The target is the energy transducer TonB from Balneatrix alpica.

Target sequence: QAQAQAQAQAQAQAQAQAQAQAQAQAQAQQSASANRRASSILQAPRYVLGSAANPHPPYPERARRQGWQGQVVLGVWVNSNGEVVDIAVQQSSGYALLDRSALSTLKRWQFKPSGLARQHLPIRIEFRLDQ

Starting nanobody, numbered sequentially along the chain: QVQLQESGGGLVQAGGSLRLSCAASGQTIFISAMGWFRQAPGKEREFVALIKLYLDKTYYADSVQGRFTISRDNAETTVYLQMNSLKPEDTAVYYCAAASGGPDRRPSEWQYWGQGTQVTVSS

Computed backbone of the complex, before any changes:
Amino acid sequence: QAQAQAQAQAQAQAQAQAQAQAQAQAQAQQSASANRRASSILQAPRYVLGSAANPHPPYPERARRQGWQGQVVLGVWVNSNGEVVDIAVQQSSGYALLDRSALSTLKRWQFKPSGLARQHLPIRIEFRLDQ
Amino acid sequence: QVQLQESGGGLVQAGGSLRLSCAASGQTIFISAMGWFRQAPGKEREFVALIKLYLDKTYYADSVQGRFTISRDNAETTVYLQMNSLKPEDTAVYYCAAASGGPDRRPSEWQYWGQGTQVTVSS
Repeated sequence: QAQAQAQAQAQAQAQAQAQAQAQAQAQAQQSASANRRASSILQAPRYVLGSAANPHPPYPERARRQGWQGQVVLGVWVNSNGEVVDIAVQQSSGYALLDRSALSTLKRWQFKPSGLARQHLPIRIEFRLDQ
Repeated sequence: QVQLQESGGGLVQAGGSLRLSCAASGQTIFISAMGWFRQAPGKEREFVALIKLYLDKTYYADSVQGRFTISRDNAETTVYLQMNSLKPEDTAVYYCAAASGGPDRRPSEWQYWGQGTQVTVSS
């Protein structure tokens, strides 16, 4: 009785996961077909760090003189046209000046249009002084 | 943690103006948006205005568009709501709110709330 109940529960979970995968796959295929005519991109917004559209944040001069280094992770929300519509610090570098440089720069980035509704991605920016 | 401190509510005659303030303190670097909601007696809390702090983009409910202005100061995480051409229907408790993610106009997407300030518009 208990063994049969555990097997039924495992089968139900496996069926639910398979159903969710099939629905996700069907939706992806439908979205791909619908977006082909609009020249839309089906995957997450793309960017090229260091390009004119996605420049590196400048190293603040005071931070450089003080030897401040660190890594900031920004959450960036992007609309279907590739424009930034929200931005926030997800992980601070430990130095507000570094965090603000990344924020002020990435808020103006232009991503490649995805054709999809508002998407969120983390972007890591590293400030290092070693050469 | 973020704490929100509101001020500026009161009684004003129809057609008048009032300015609300909300100062945020604590871990404010993580706050991406601040906004105002209001709640009249017996009604659900409704969106009034928001500002995306790092983008300086503002959004308003249709009922206040053109009459209310949300703004922020440059140095601190403080937002203001300038309310002009006030109507008796604007009477409500106004709540300041803040969020760390990408909030929409729904109250459930906002993590931090002030205690509210009463605005009463008399005819």

Every structure and binding outcome described here comes from computation, and none has been measured.

The first mutant changes Gly102 to Phe in the binder's CDR3, and as a result predicted affinity is gained. Glycine has no side chain and only grazes the target's Trp77, Asp86 and Arg118. The phenyl ring lies against Gly75, Trp77, Asp86, Ile87, Ala88 and His120, probably covering strand surface that glycine leaves bare. The pose also shifts, and the binder's Lys52 is no longer near the like charge of the target's Arg118. This mutant becomes the baseline, the design on which further replacements are made.

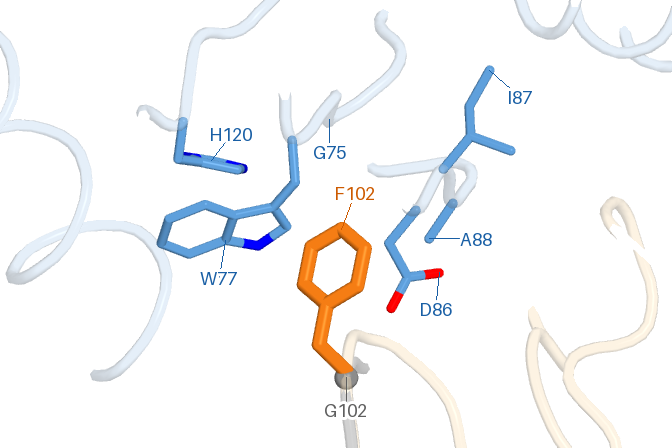
Gly102 to Phe by target Trp77, Ala88 and His120, with the old binder laid onto the new pose, the old residue gray, the new one orange and target residues blue. Only one of the repeated predictions is pictured each time, with dashes for its possible hydrogen bonds; only those that persist from model to model count as bonds in the text.

With Lys52 to Tyr in CDR2, the binder is expected to bind far less tightly. Lysine rests against the target's Asp86 and forms a salt bridge with it. Tyrosine is bulky and neutral, and the model cannot place this mutant reliably, so blaming the lost charge pair is an inference. Lys52 stays.

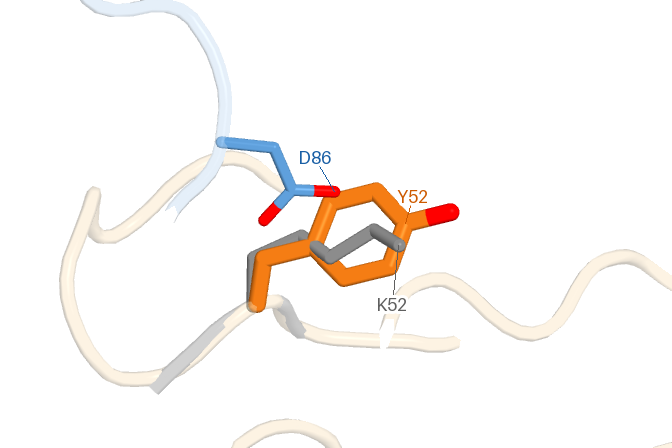
Lys52 to Tyr beside target Asp86, with the mutant laid onto the earlier pose.

Modelling of Phe102 to Val places it below the baseline. The pose shifts, and valine keeps the target's Trp77 and Asp86 but gives up Gly75, Ile87, Ala88 and His120. Both side chains are hydrophobic, which suggests that the reach and flat face of the ring matter. Phe102 is kept.

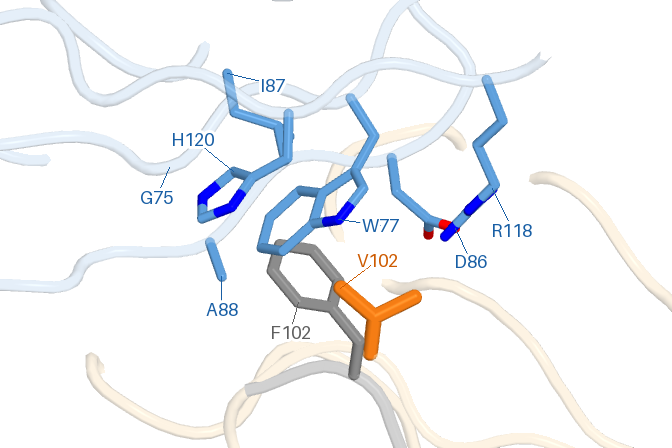
Phe102 to Val among target residues including Trp77, Asp86 and Ala88.

The predicted effect of Lys52 to Arg is that binding gets much weaker. Arginine could in principle preserve the salt bridge to the target's Asp86, yet no dependable pose emerges. Positive charge alone is apparently insufficient, perhaps because the broad guanidinium group does not fit where lysine's compact amine does. The replacement is dropped.

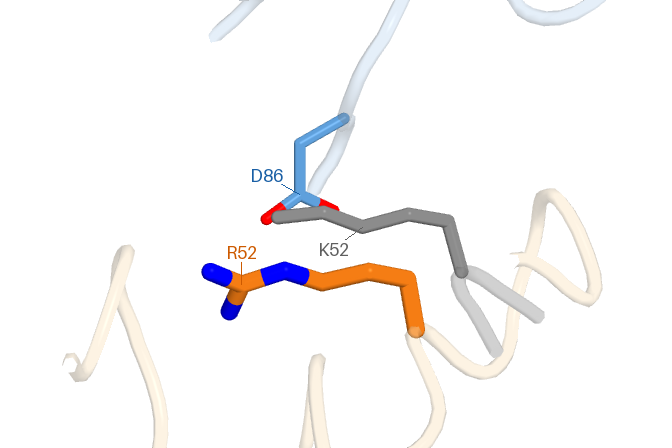
Lys52 to Arg next to target Asp86.

Changing Lys57 to Ile in CDR2 seems to leave predicted affinity intact. Either side chain only brushes the target's Val85, so this lysine, unlike Lys52, appears to contribute little to the interface. With no clear gain, the baseline keeps Lys57.

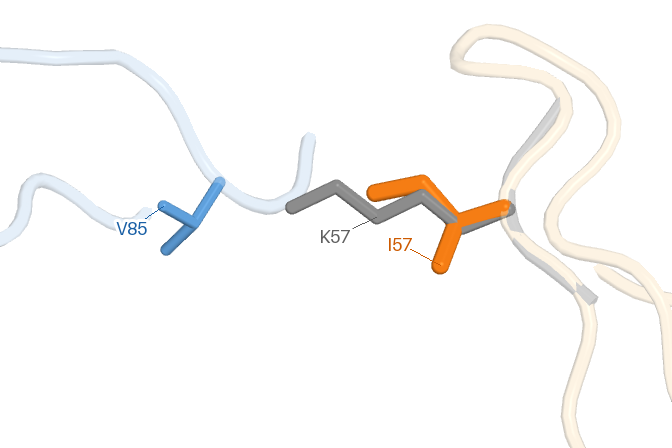
Lys57 to Ile near target Val85.

For Ala33 to Arg in CDR1, computed affinity is improved over the baseline. Alanine makes no lasting contact, whereas arginine reaches the target's Asp86 and forms a salt bridge. The pose shifts, and the binder's Lys52 gains a hydrogen bond to the backbone of the target's Val85 while losing its packing against Asp86. The binder's Ser32 and Phe102 ease off the target's Ala88 and Gly75, respectively, and framework Arg72 approaches the like charge of the target's Lys107. The benefit could come from the new bridge, the resettled pose or both. Arg33 joins Phe102 in the baseline.

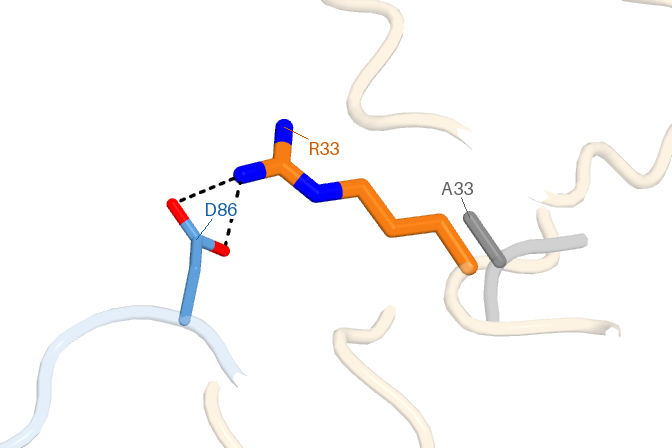
Ala33 to Arg with target Asp86.

As a result of changing Lys52 to Ile, much predicted affinity is lost. Isoleucine sits against the target's Asp86, but a hydrocarbon side chain can supply neither the salt bridge nor the hydrogen bond to the Val85 backbone. New packing between the binder's Leu55 and the target's Val84 does not compensate. The site appears to need lysine's polar tip, and Lys52 remains.

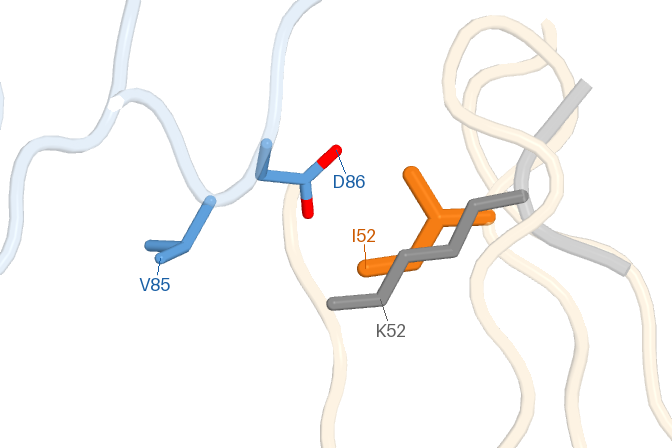
Lys52 to Ile beside target Val85 and Asp86.

With Ser32 to Asp in CDR1, the binder is expected to bind much less tightly. Serine lies just within reach of the target's Ile87 and Ala88, and the mutant has no trustworthy pose to compare. One plausible cost is stripping water from a carboxylate beside these nonpolar residues. Ser32 is retained.

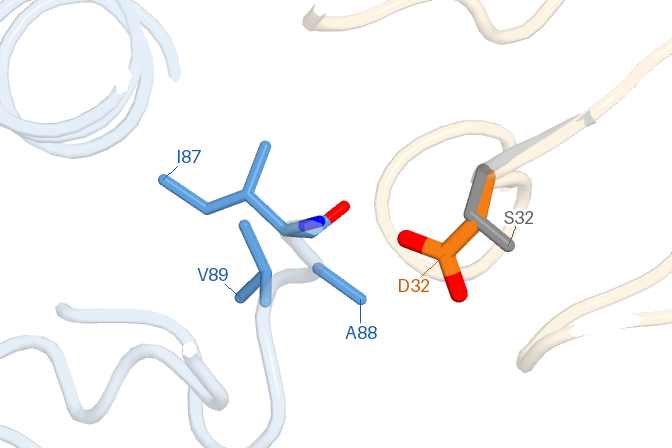
Ser32 to Asp by target Ile87, Ala88 and Val89, with the mutant laid onto the earlier pose.

Modelling of Phe102 to Trp places it about level with the baseline. In the current pose, phenylalanine covers the target's Trp77, Asp86 and Ala88, and the larger indole adds Gly75, Ile87 and His120. As the binder shifts, its Lys52 regains packing against Asp86 and its Arg72 moves away from the target's Lys107. These changes look favorable, so the contacts do not explain the tie. Phe102 stays.

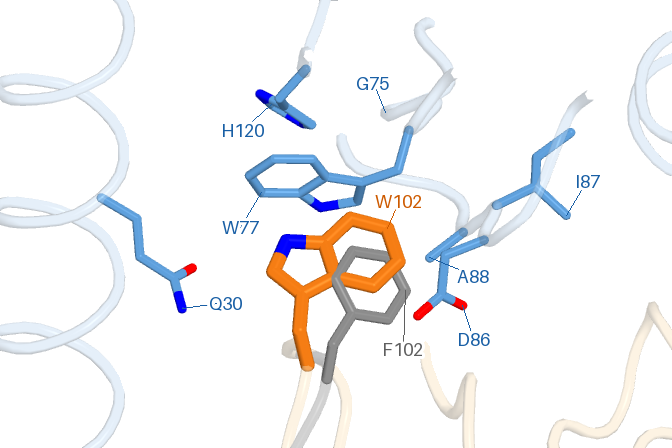
Phe102 to Trp by target Trp77, Asp86 and His120, with the old binder laid onto the new pose.

The likely effect of Phe30 to Asp in CDR1, as modelled, is that binding gets far weaker. Phenylalanine leans on the target's Val89 and Ser92. Aspartate loses that packing and brings a negative charge near the target's Asp99. In the shifted pose, the binder's Ile29, Lys52 and Tyr54 pick up packing with the target's Ala96, Asp86 and Ala88, respectively, while its Leu55 lets go of Val85. Lost hydrophobic contact and repulsion may both contribute, and the mutant is set aside.

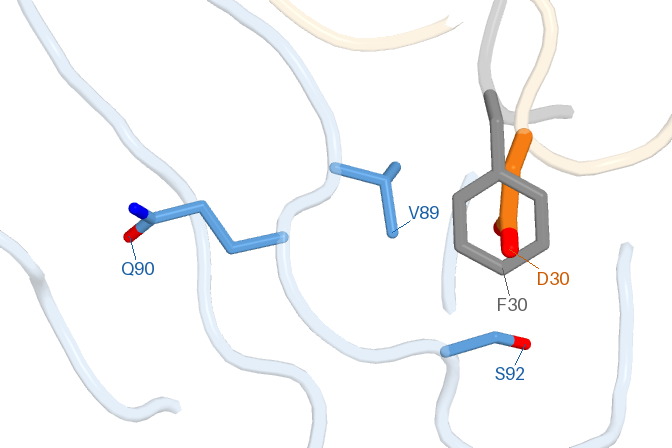
Phe30 to Asp near target Val89, Gln90 and Ser92.

Changing Leu55 to Glu in CDR2 seems to diminish predicted affinity sharply. Leucine nestles among the target's Val85, Asp86, Ile87 and Lys107. A glutamate might look like a partner for Lys107, but the model finds no convincing placement for the mutant. Presumably a charge suits this partly nonpolar patch poorly, especially beside the acidic Asp86. Leu55 is kept.

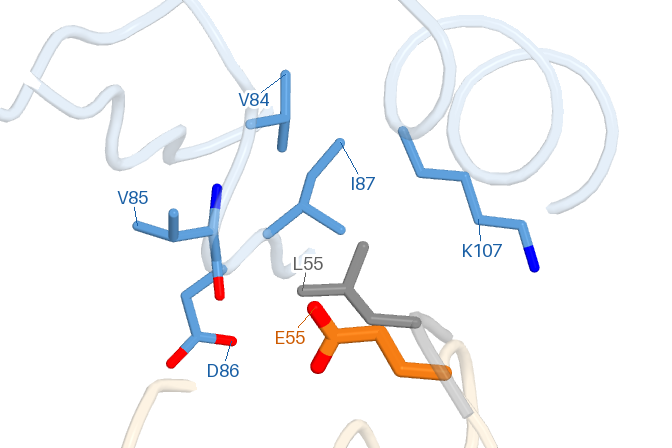
Leu55 to Glu among target Val84, Val85, Asp86, Ile87 and Lys107.

For Lys52 to Asn, computed affinity is greatly diminished versus the baseline, and the pose is uncertain. Asparagine can donate hydrogen bonds, but it is neutral and probably too short to reproduce lysine's links to the target's Val85 backbone and Asp86. Lysine stays, and since tyrosine, arginine and isoleucine also fare badly, its charge and shape seem to be needed together.

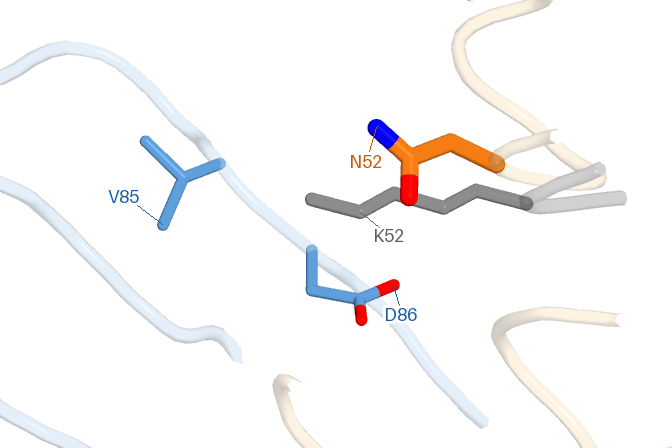
Lys52 to Asn beside target Val85 and Asp86.

As a result of changing Phe102 to Arg, predicted affinity is lost. In a shifted pose, arginine still lies along the target's Trp77 and Asp86 and even adds a salt bridge to Asp86. However, it loses Ala88 and comes close to the target's positive Arg118. With the binder's Arg33 and Lys52 already paired to Asp86, another cation probably offers less than the ring it displaces. Phe102 remains.

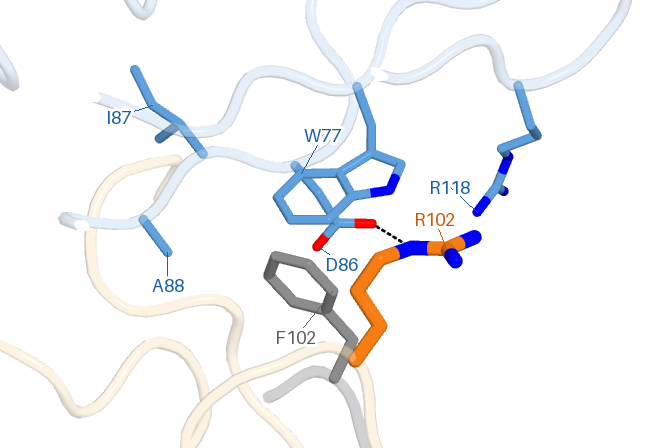
Phe102 to Arg near target Trp77, Asp86, Ala88 and Arg118.

With Arg33 to Gln, the binder is expected to bind about as tightly. The salt bridge to the target's Asp86 disappears and glutamine finds no stable partner, though the binder's Lys52 recovers its packing against Asp86. This cautions against crediting the earlier gain at position 33 to the salt bridge alone. A side chain longer than alanine may help in some way the contacts do not reveal. The baseline keeps Arg33.

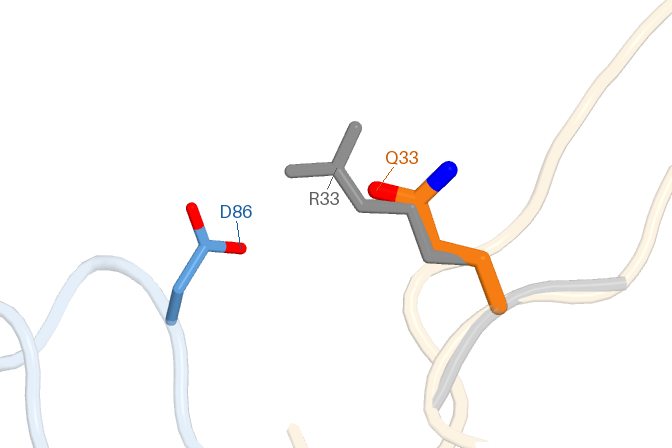
Arg33 to Gln with target Asp86.

Modelling of Ser32 to Met places it below the baseline. Methionine presses against the target's Ala88, where serine only skims Ile87 and Ala88, but the binder also shifts. The added bulk may push it out of a better fit. Together with the aspartate result, this suggests that the position suits a small, neutral residue, and Ser32 stays.

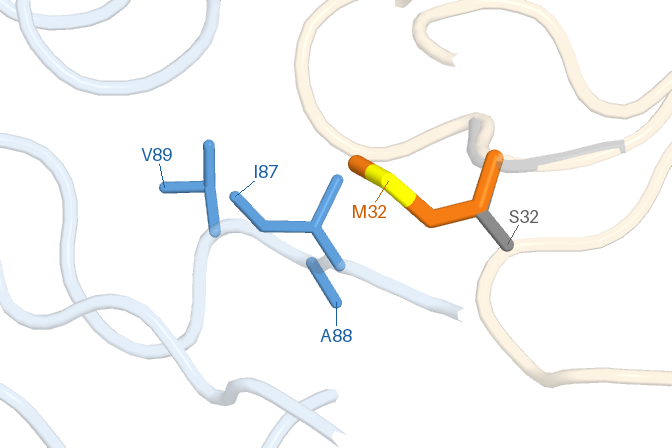
Ser32 to Met by target Ile87, Ala88 and Val89, with the old binder laid onto the new pose.

The predicted effect of Phe30 to Gly is that binding gets much weaker. The ring's contacts with the target's Val89 and Ser92 vanish, and the rest of the interface rearranges as it does with aspartate here. Because glycine brings no charge, the missing ring is the simplest explanation for both losses, although extra loop flexibility could also matter. Phe30 is retained.

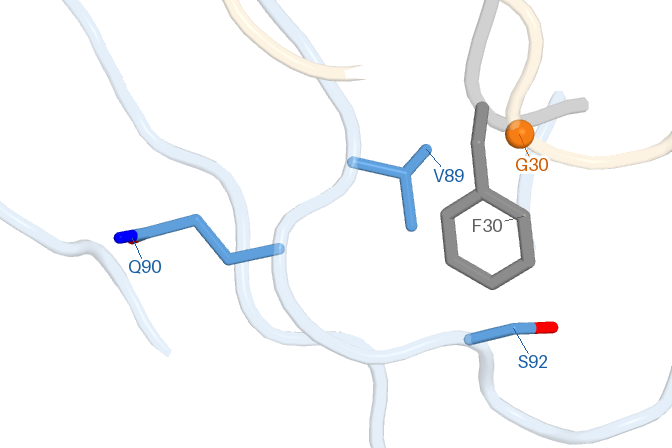
Phe30 to Gly near target Val89, Gln90 and Ser92.

Changing Tyr54 to Trp in CDR2 seems to enhance predicted affinity. In the baseline, tyrosine touches the target's Leu103 and makes a backbone hydrogen bond to Lys107. Tryptophan loses that bond but spans both Leu103, on a helix, and Ile87, on a strand. Its larger ring probably buries more of the nonpolar surface between them. Trp54 is carried forward.

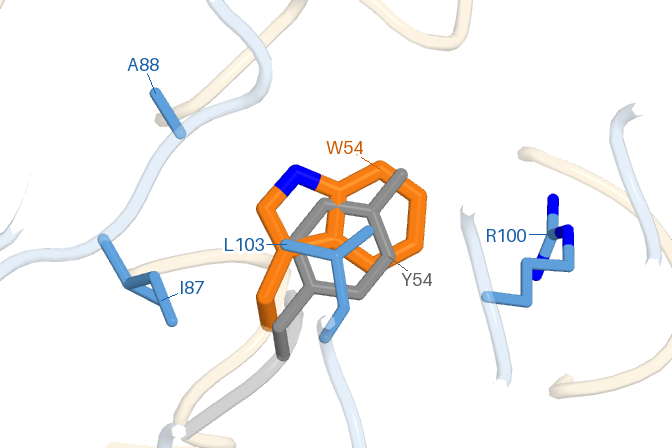
Tyr54 to Trp among target Ile87, Ala88, Arg100 and Leu103.

The best design overall combines Ala33 to Arg, Tyr54 to Trp and Gly102 to Phe. It is predicted to bind far better than the starting nanobody, and its interface is modelled with confidence.

Final sequence: QVQLQESGGGLVQAGGSLRLSCAASGQTIFISRMGWFRQAPGKEREFVALIKLWLDKTYYADSVQGRFTISRDNAETTVYLQMNSLKPEDTAVYYCAAASGFPDRRPSEWQYWGQGTQVTVSS

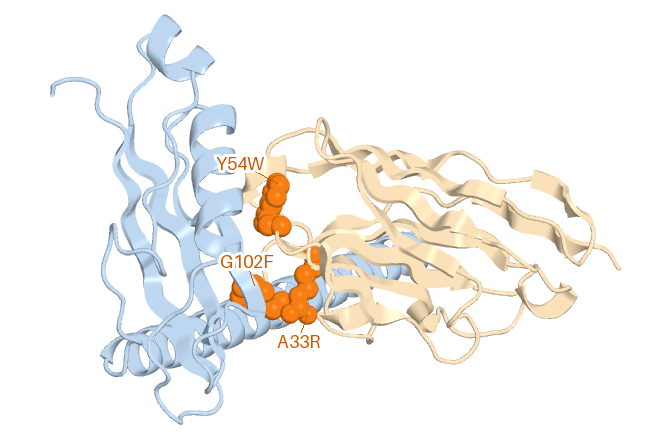
The whole final complex, with the target pale blue, the binder pale orange and side chains that differ from the start as orange spheres.

The predictions favor a binder that covers the target's strand from Val85 to Val89, pairing positive charge with Asp86 and placing hydrophobic side chains around it. At binder position 52 they favor lysine specifically, which bridges to Asp86 and hydrogen bonds to the Val85 backbone. The binder's Arg33 also pairs with Asp86, though glutamine serves about as well. Its Asp56 forms a salt bridge with the target's Lys107 in the final model, but no mutant tests its value.

For packing, the predictions favor phenylalanine at binder position 30 against the target's Val89 and Ser92, tryptophan at 54 across Ile87 and Leu103, leucine at 55 by Val85 and Ile87, and a large aromatic ring at 102 against Trp77. They disfavor replacing Lys52, even with arginine, putting acidic residues at 30, 32 or 55, enlarging Ser32, removing the ring at 30, or trading the ring at 102 for a small or positively charged side chain.